Effects of side-chain changes in a nanobody modelled against an actinomycete acyl carrier protein

Target, acyl carrier protein from Actinomycetes: MSDSLRAWLVDAVAGYLGLPPAQVGTDVALRSLGFDSVHAMGLCVDIEERWGILVDPTLAWDFPTIDTIVAHLGGQVGPTTRRPDGPGADPGPPGHRGPTAGRSSS
Starting binder, a nanobody of 122 residues: QVQLVESGGGLVQPGGSLRLSCAASGFTSPIYSMGWYRQAPGKQRELVARFYRFGFTTYADSVKGRFTISGDNAKNTVYLQMNSLKPEDTAVYYCNAAQRSSPGIYIREDYWGQGTQVTVSS

The two are predicted to dock like this:
Amino acid sequence: MSDSLRAWLVDAVAGYLGLPPAQVGTDVALRSLGFDSVHAMGLCVDIEERWGILVDPTLAWDFPTIDTIVAHLGGQVGPTTRRPDGPGADPGPPGHRGPTAGRSSS
Amino acid sequence: QVQLVESGGGLVQPGGSLRLSCAASGFTSPIYSMGWYRQAPGKQRELVARFYRFGFTTYADSVKGRFTISGDNAKNTVYLQMNSLKPEDTAVYYCNAAQRSSPGIYIREDYWGQGTQVTVSS
């Protein structure tokens, strides 16, 4: 669970920042990598789509590293909230694939 | 009692416009996001657009550039402006509201309206 969430967060943050995943240290403050409020809003939407939970954009300021986010959310999502290896699974309402594709293409 | 009331559906010619509204009432906690889904006969319900209370919006690829979602957090109301309508936009449009179960729990709870018919016919 936590390893799956951690790996997913590394890939997501790398995508937002245009960095190789290897450059996204899980113990590094996200703001020091250039992570901003717009990235934080997009992260909330992506977390909802993948993990089915509703987080606020202040998450990355309250828990400033990937490791601290994992520690916080790992206790909240539980082992059955989402399948870690099923990114194509519909996490909520039917047809819920559009929002991520729309953001990616803009 | 939680209630979502859609309005603004109807019959329109291709290329025309419609504006949908959805007003939410009876919520005791802030609504996290509101959105529009649609379902055509024989098809799966799909997300059209979603408005988050922090101001972020999302769109399905099939409606980008033609539809605009906006929200009024103070009124718990969301609007969908639909321009350049096509026959393939014909569907029942459902309003959705999502909120957390409680302040310490991130689990999503969904609420749905009864739907409003949009028909685009030549």
């Amino acid at each position: 669970m936590s390893d799956s969430l951690r790996a997913w967060l590394v890939d997501a943050v790398a995508g937002y920042l245009g960095l190789p995943p290897a450059q996204v240290g899980t113990d590094v403050a996200l703001r020091s990598l250039g992570f901003d409020s717009v990235h934080a809003m997009g992260l909330c939407v992506d977390i909802e789509e993948r993990w089915g939970i509703l987080v606020d954009p202040t998450l990355a300021w309250d828990f400033p590293t990937i490791d601290t986010i994992v520690a916080h959310l790992g206790g909240q999502v539980g082992p059955t909230t989402r399948r870690p290896d099923g990114p194509g699974a519909d996490p909520g309402p039917p047809g819920h694939r559009g929002p991520t594709a729309g953001r990616s293409s803009s | 009692q939680v209630q979502l009331v859609e309005s603004g559906g109807g019959l329109v010619q291709p290329g025309g416009s419609l504006r949908l509204s959805c007003a939410a009432s009876g919520f005791t906690s802030p609504i996290y996001s509101m959105g529009w889904y649609r379902q055509a006969p024989g098809k799966q319900r799909e997300l059209v657009a979603r408005f988050y209370r922090f101001g972020f919006t999302t769109y399905a690829d099939s409606v980008k550039g033609r539809f605009t979602i906006s929200g009024d957090n103070a009124k718990n109301t969301v609007y969908l402006q639909m321009n350049s309508l096509k026959p393939e936009d014909t569907a029942v449009y459902y309003c959705n509201a999502a909120q957390r179960s409680s302040p310490g729990i991130y689990i999503r709870e969904d609420y749905w309206g009864q739907g409003t018919q949009v028909t685009v016919s030549s």

Acyl carrier proteins carry growing acyl chains between enzymes. Both the complexes and the binding outcomes described here are computed predictions; nothing has been measured. Residues are numbered sequentially along each chain.

The site on the target combines a greasy surface with acidic residues. Helix residues V38, M41, C44 and V45 and loop residues I53, L54, V55 and P57 supply most of the nonpolar area, while E48, D56 and D85 supply negative charge. In the starting binder, F54 and F56 of CDR2 lie against M41, with F54 also reaching C44 and P57, and F56 also reaching G42 and V45. Y52 of CDR2 meets V45 and hydrogen-bonds to E48. Y32 of CDR1 and Y106 of CDR3 cover the L54 and V55 region, and R100 and R108 of CDR3 form salt bridges with D56 and E48. The starting binder is the first running best, and each design below is compared with the running best of its moment.

The first design combines two changes, Y to R at position 59 and R to F at position 100. Y59, in CDR2, only grazes target G102. R100, in CDR3, contacts L54, hydrogen-bonds to its backbone and pairs with D56. The design is a far poorer predicted binder, and the running best stands. The model gives no reliable placement, so new contacts cannot be read. Phenylalanine has no charge to offer D56, which may contribute.

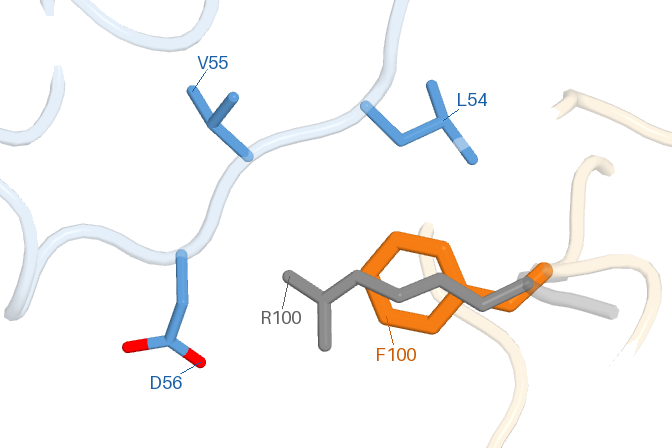
Close-up of R to F at position 100, with the old side chain gray, the new one orange and target residues L54, V55 and D56 blue. Throughout, dashed lines are the polar contacts of just the one model drawn; the text follows the consensus of the predictions, so the two can differ.

Two CDR3 changes follow: G to R at position 104 and R to Q at position 108. G104 lightly touches Q76, whereas R108 contacts L54 and forms a salt bridge with E48. Predicted affinity is much lower, and the design is set aside. Its binding arrangement is uncertain. Glutamine is polar but uncharged, so the loss of the pairing with E48 is a plausible factor, though the added bulk at 104 may matter too.

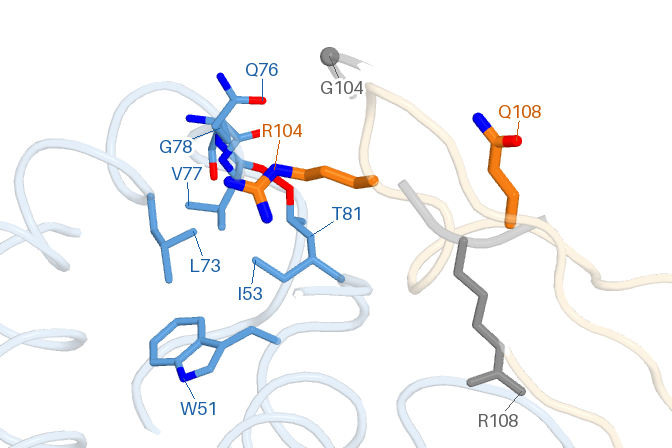
Close-up of G to R at position 104 and R to Q at position 108, laid onto the earlier design's pose, with W51, I53, L73, Q76, V77, G78 and T81 of the target.

The next design has F to K at position 54 and I to Y at position 105. F54, in CDR2, rests against M41, C44 and P57; I105, in CDR3, has slight contact with Q76. This design is predicted to bind far more weakly, leaving the running best unchanged. No dependable pose emerges. A charged lysine probably suits the nonpolar surroundings of position 54 poorly.

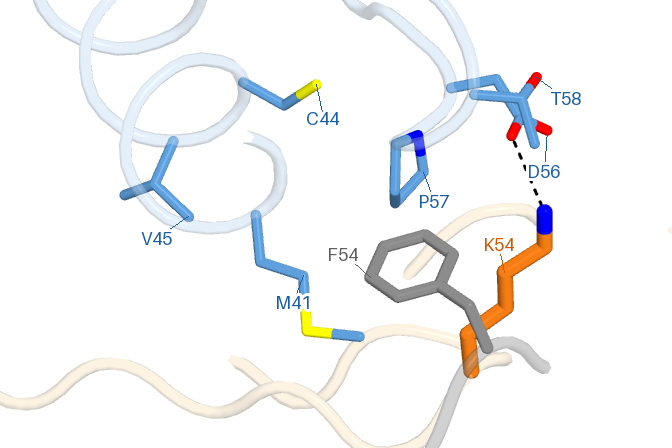
Close-up of F to K at position 54, with target residues M41, C44, V45, D56, P57 and T58.

Here Y becomes F at position 32 and R becomes H at position 100. Y32, in CDR1, lies against L54 and V55 and hydrogen-bonds to the V55 backbone; R100 has the L54 and D56 contacts already described. The design is expected to be a weaker binder, by a plain margin, and is not carried forward. F32 keeps the nonpolar contacts but loses the hydrogen bond. H100 keeps its L54 contacts but loses the salt bridge with D56. The lost polar interactions probably weigh on the prediction together; their shares cannot be separated.

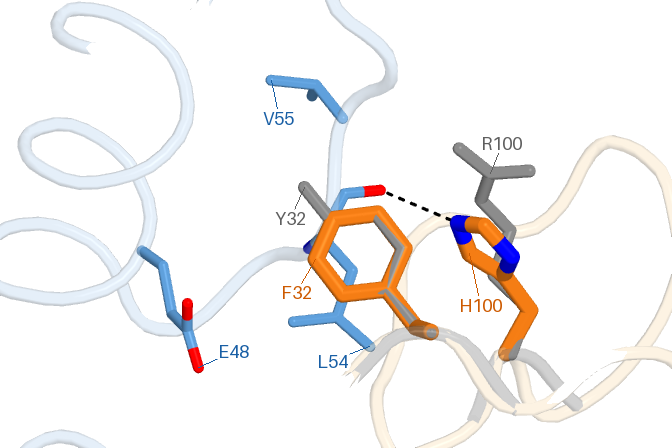
Close-up of Y to F at position 32 and R to H at position 100, with the old binder laid onto the new pose and target residues E48, L54 and V55 shown.

Position 32 now changes from Y to K, and position 54 from F to Q. The old side chains cover L54 and V55 from CDR1, and M41, C44 and P57 from CDR2. Predicted affinity falls steeply, so the running best remains. The modelled complex does not settle into a trustworthy arrangement. Both changes replace an aromatic ring with a polar chain, which probably suits this greasy surface less well.

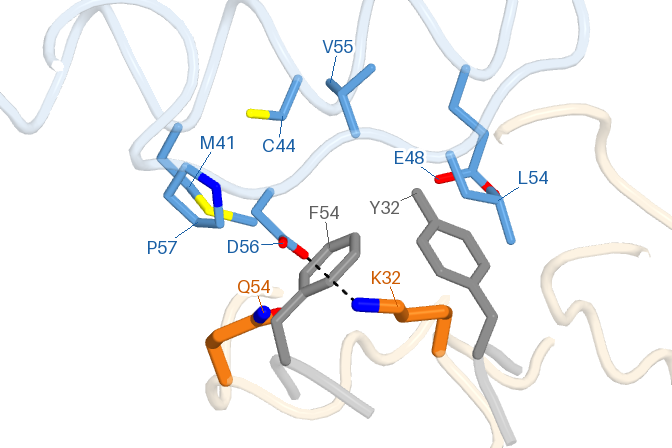
Close-up of Y to K at position 32 and F to Q at position 54, with target residues M41, C44, E48, L54, V55, D56 and P57.

The following pair, both in CDR3, is R to K at position 100 and D to E at position 110. R100 serves L54 and D56, while D110 has no lasting contact with the target. This design is a better predicted binder and becomes the running best. K100 retains the L54 contact and the D56 salt bridge but not the hydrogen bond to the L54 backbone. E110 comes lightly against R83 and R103, and Y52 loses its hydrogen bond to E48. Opposite charges near position 110 may help, but the pair does not isolate the source of the gain.

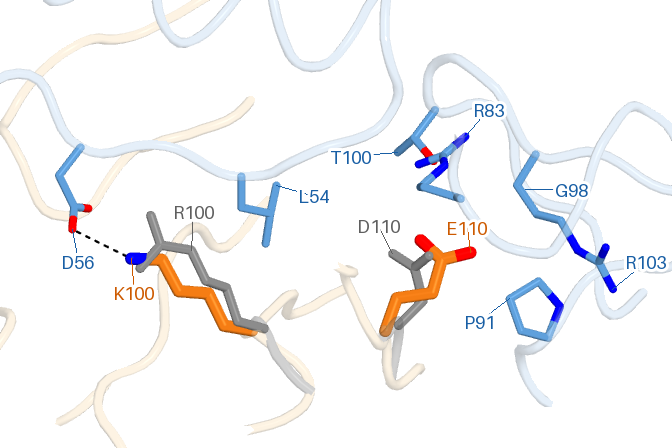
Close-up of R to K at position 100 and D to E at position 110, with the old binder laid onto the new pose and target residues L54, D56, R83, P91, G98, T100 and R103 shown.

Built on that design, the next has F to H at position 54 and Y to R at position 106. F54 meets M41, C44 and P57. Y106, in CDR3, touches I53, L54, V55, L73 and Q76, hydrogen-bonds to H72, and shares a backbone-to-backbone hydrogen bond with L54. The result is a far poorer predicted binder, and the running best is kept. Its pose is unreliable. Two broad nonpolar contacts are put at risk at once, since histidine is more polar than phenylalanine and arginine lacks tyrosine's ring.

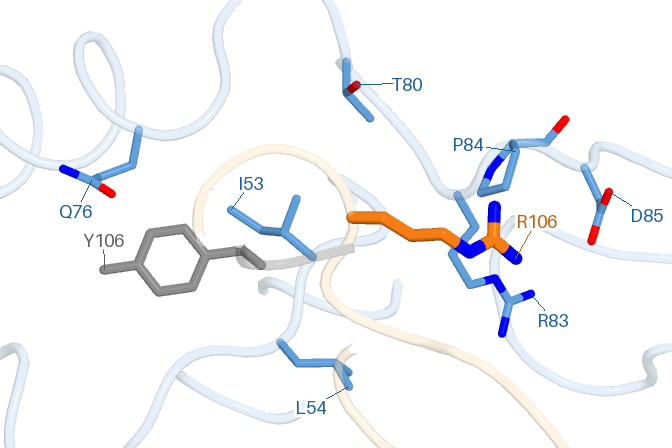
Close-up of Y to R at position 106, laid onto the earlier design's pose, with target residues I53, L54, Q76, T80, R83, P84 and D85.

Two more CDR3 changes are A to R at position 98 and K to R at position 100. A98 makes no stable contact with the target; K100 touches L54 and pairs with D56. The design is predicted to bind more tightly and is the new running best. R98 now lies against E48 and forms salt bridges with E48 and D90. R100 keeps the D56 pairing and regains the hydrogen bond to the L54 backbone, while binder E109 gains a salt bridge with R103. Added positive charge beside acidic residues probably favors this design, although two arginines arrive together.

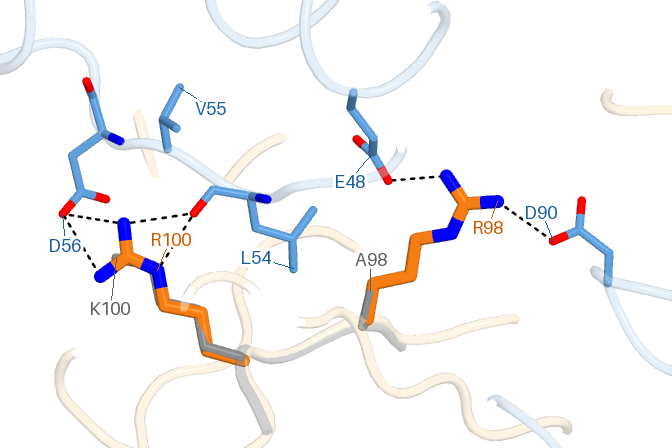
Close-up of A to R at position 98 and K to R at position 100, with target residues E48, L54, V55, D56 and D90.

In CDR2, F changes to L at position 54 and to Y at position 56. F54 contacts M41, C44 and P57, and F56 contacts M41, G42 and V45. Predicted affinity is much lower, and the running best holds. Y56 preserves all its predecessor's contacts, but L54 retains only P57, and the E109 salt bridge with R103 disappears. Leucine's smaller, nonaromatic side chain may fill the space at 54 less well.

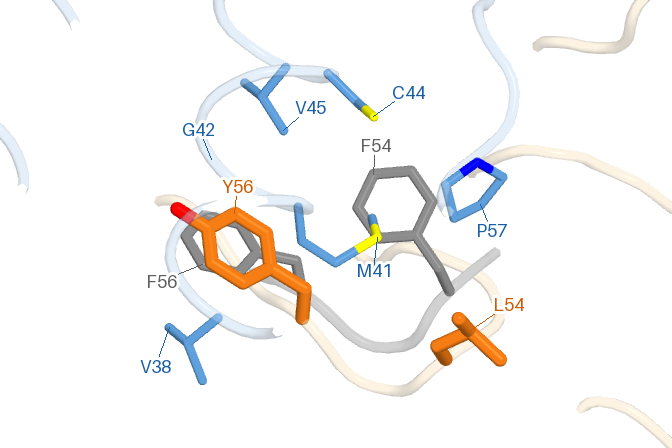
Close-up of F to L at position 54 and F to Y at position 56, with target residues V38, M41, G42, C44, V45 and P57.

This design carries F to L at position 56 and R to K at position 98. F56 spans M41, G42 and V45; R98 pairs with E48 and D90. Predicted affinity is essentially unchanged, and the running best is retained. L56 keeps only M41, K98 keeps E48 but not D90, and E109 again loses R103. In exchange, R108 gains contact and a backbone-to-backbone hydrogen bond with G52. These losses and gains may roughly balance.

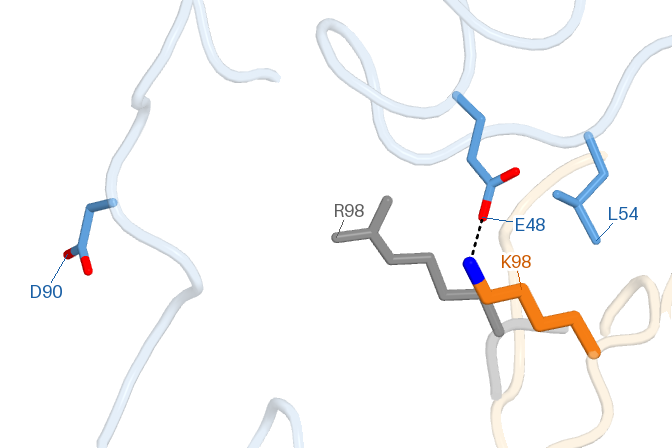
Close-up of R to K at position 98, with target residues E48, L54 and D90.

Position 32 changes from Y to L alongside E to K at position 110. Y32 covers L54 and V55 and hydrogen-bonds to the V55 backbone, while E110 sits near the like charge of D90. The design is expected to be a far weaker binder and is dropped. No firm pose is available. Lysine would remove the like charge near D90, so charge there does not explain the drop; leucine's lack of a ring and hydroxyl at 32 may.

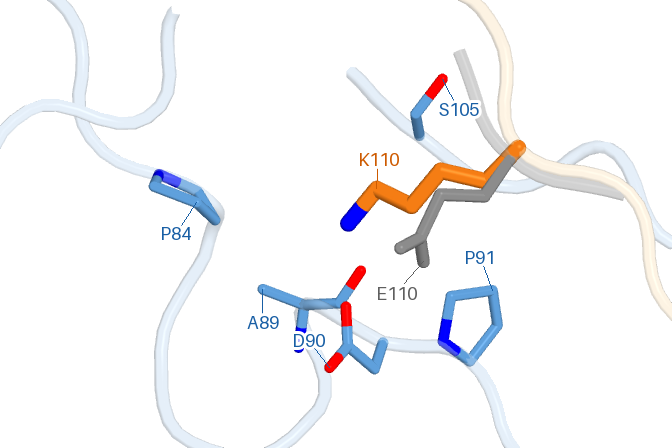
Close-up of E to K at position 110, laid onto the earlier design's pose, with target residues P84, A89, D90, P91 and S105.

Y to R at position 32 is joined by F to I at position 54. The old tyrosine serves L54 and V55, and the old phenylalanine M41, C44 and P57. This is a much poorer predicted binder, so the running best persists. R32 still touches L54 and hydrogen-bonds to the V55 backbone, and adds a salt bridge with D56. I54 keeps M41 and P57 but loses C44. S33 and Y52 gain contacts with E48 and E49, yet R108 loses its E48 pairing and E109 its R103 pairing. The loss of both aromatic rings may outweigh the new polar contacts.

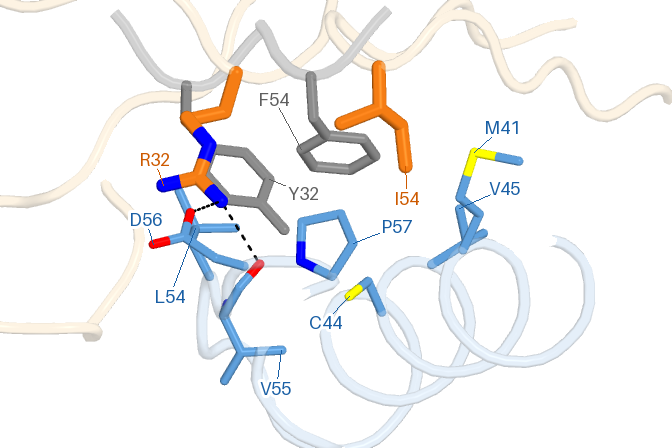
Close-up of Y to R at position 32 and F to I at position 54, with target residues M41, C44, V45, L54, V55, D56 and P57.

The same two positions change again, Y to E at 32 and F to L at 54. The contacts at stake are those of Y32 with L54 and V55, and of F54 with M41, C44 and P57. Predicted affinity drops sharply, and nothing is carried forward. The pose is not dependable. Glutamate brings negative charge to a region that includes D56, a likely handicap alongside the smaller residue at 54.

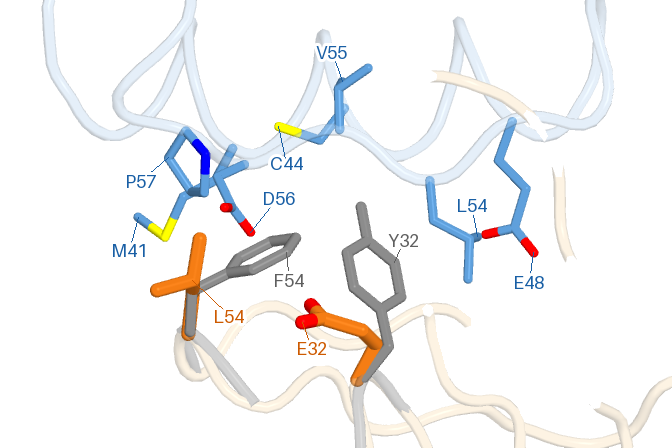
Close-up of Y to E at position 32 and F to L at position 54, laid onto the earlier design's pose, with target residues M41, C44, E48, L54, V55, D56 and P57.

F to A at position 54 is combined with R to Y at position 108. F54 fills the area around M41, C44 and P57; R108 touches L54 and pairs with E48. The design is predicted to bind far more weakly, and the running best remains in place. A54 has only faint contact with P57. Y108 meets G52 and L54 but cannot replace the charge pairing, and the E109 salt bridge is absent. Lost bulk at 54 and lost charge at 108 both offer plausible reasons.

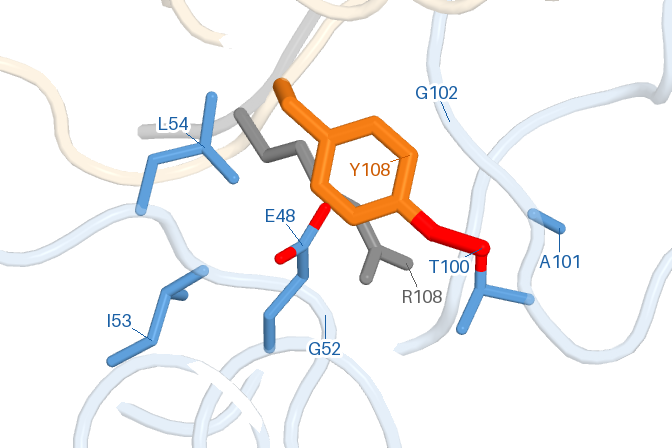
Close-up of R to Y at position 108, with target residues E48, G52, I53, L54, T100, A101 and G102.

Next come Y to A at position 32 and R to W at position 100. Y32 contacts L54 and V55, and R100 combines L54 contact with the D56 salt bridge. This is a far poorer predicted binder, and the running best does not change. The model offers no secure arrangement. Alanine is much smaller than tyrosine, and tryptophan, though large, carries no charge for D56.

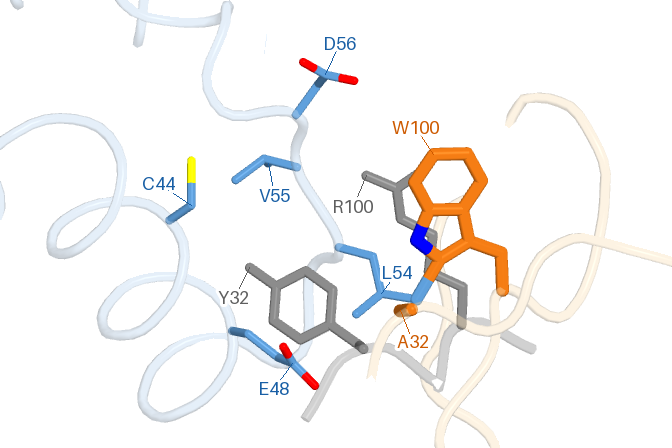
Close-up of Y to A at position 32 and R to W at position 100, with target residues C44, E48, L54, V55 and D56.

Y changes to N at position 52 in CDR2 and to H at position 106 in CDR3. Y52 lies against V45; Y106 reaches I53, V55, H72 and L73, with hydrogen bonds to H72 and the L54 backbone. Predicted affinity is much lower, and the design goes no further. Its contacts cannot be assigned with confidence. Both replacements are smaller and more polar than tyrosine, so reduced nonpolar cover is a reasonable suspicion.

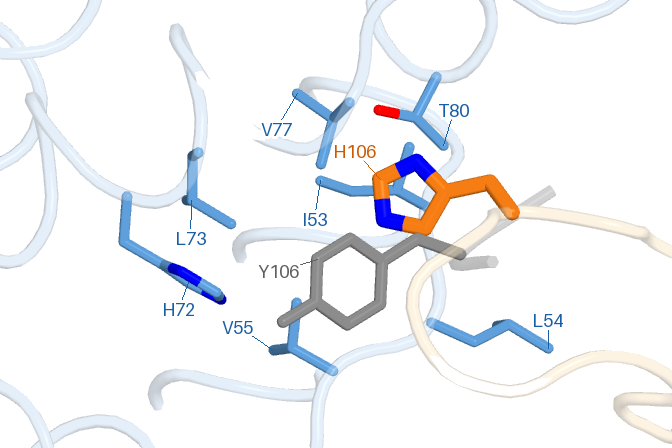
Close-up of Y to H at position 106, laid onto the earlier design's pose, with target residues I53, L54, V55, H72, L73, V77 and T80.

Two CDR3 changes make up this design, I to S at position 105 and E to D at position 110. I105 has no steady target contact, and E110 lies near the like-charged D90. The design is a better predicted binder and replaces the running best. S105 still has no steady contact, D110 lightly touches R103, and the E109 salt bridge with R103 is lost. The shorter acid may ease repulsion from D90, but the contacts do not show how much each change contributes.

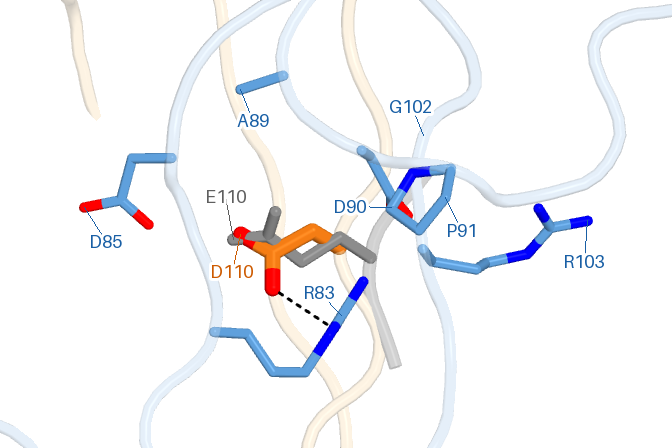
Close-up of E to D at position 110, with target residues R83, D85, A89, D90, P91, G102 and R103.

That last design is the overall best, and a far better predicted binder than the start. Positions 100 and 110 have returned to their original R and D, so only R98 and S105 distinguish it from the starting sequence. In its modelled complex, R98 and R108 each form salt bridges with E48 and D85, while R100 pairs with D56.

Final binder: QVQLVESGGGLVQPGGSLRLSCAASGFTSPIYSMGWYRQAPGKQRELVARFYRFGFTTYADSVKGRFTISGDNAKNTVYLQMNSLKPEDTAVYYCNARQRSSPGSYIREDYWGQGTQVTVSS

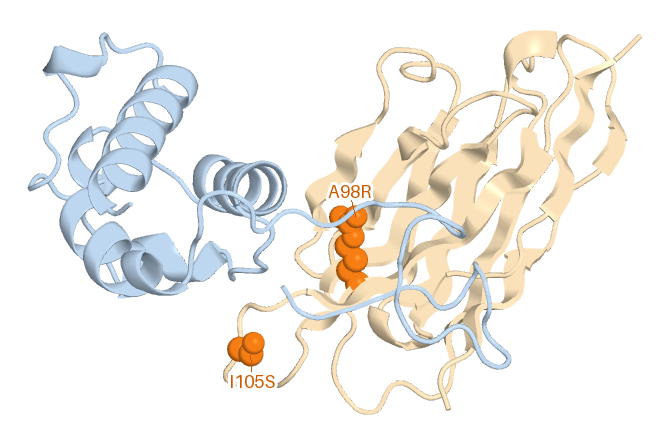
The whole final complex, with the target pale blue, the binder pale orange and the side chains that differ from the start shown as orange spheres.

Taken together, the predictions favor a binder that sets aromatic side chains against the greasy surface and positive charge against the acidic residues around it. Position 54 favors phenylalanine over M41, C44 and P57: every design with K, Q, H, L, I or A there is predicted to be far weaker, though always with a second change present. Position 32 favors tyrosine, for both its ring and its hydrogen bond to V55; phenylalanine accompanies the mildest loss, and K, L, R, E and A accompany large ones. Tyrosine is also the safer choice at 106, where R and H appear only in much weaker designs, and perhaps at 52, where asparagine is tried once, alongside H106. Position 56 seems more tolerant, since leucine appears in a design of unchanged predicted affinity.

For charge, position 100 wants a basic side chain facing D56: both R and K occur in improved designs, while F, H and W occur in weaker ones. Arginine at 108 is favored for its pairing with E48, and a basic residue at 98 adds another partner for the target's acids. At 110 either acid is acceptable, and the evidence does not clearly rank them. Position 105 accepts serine without needing a target contact. The main things to avoid are polar or undersized residues at 54, loss of the tyrosines at 32 and 106, and uncharged replacements at 100 and 108. Because changes come in pairs, these remain preferences drawn from predictions, not separately proven effects.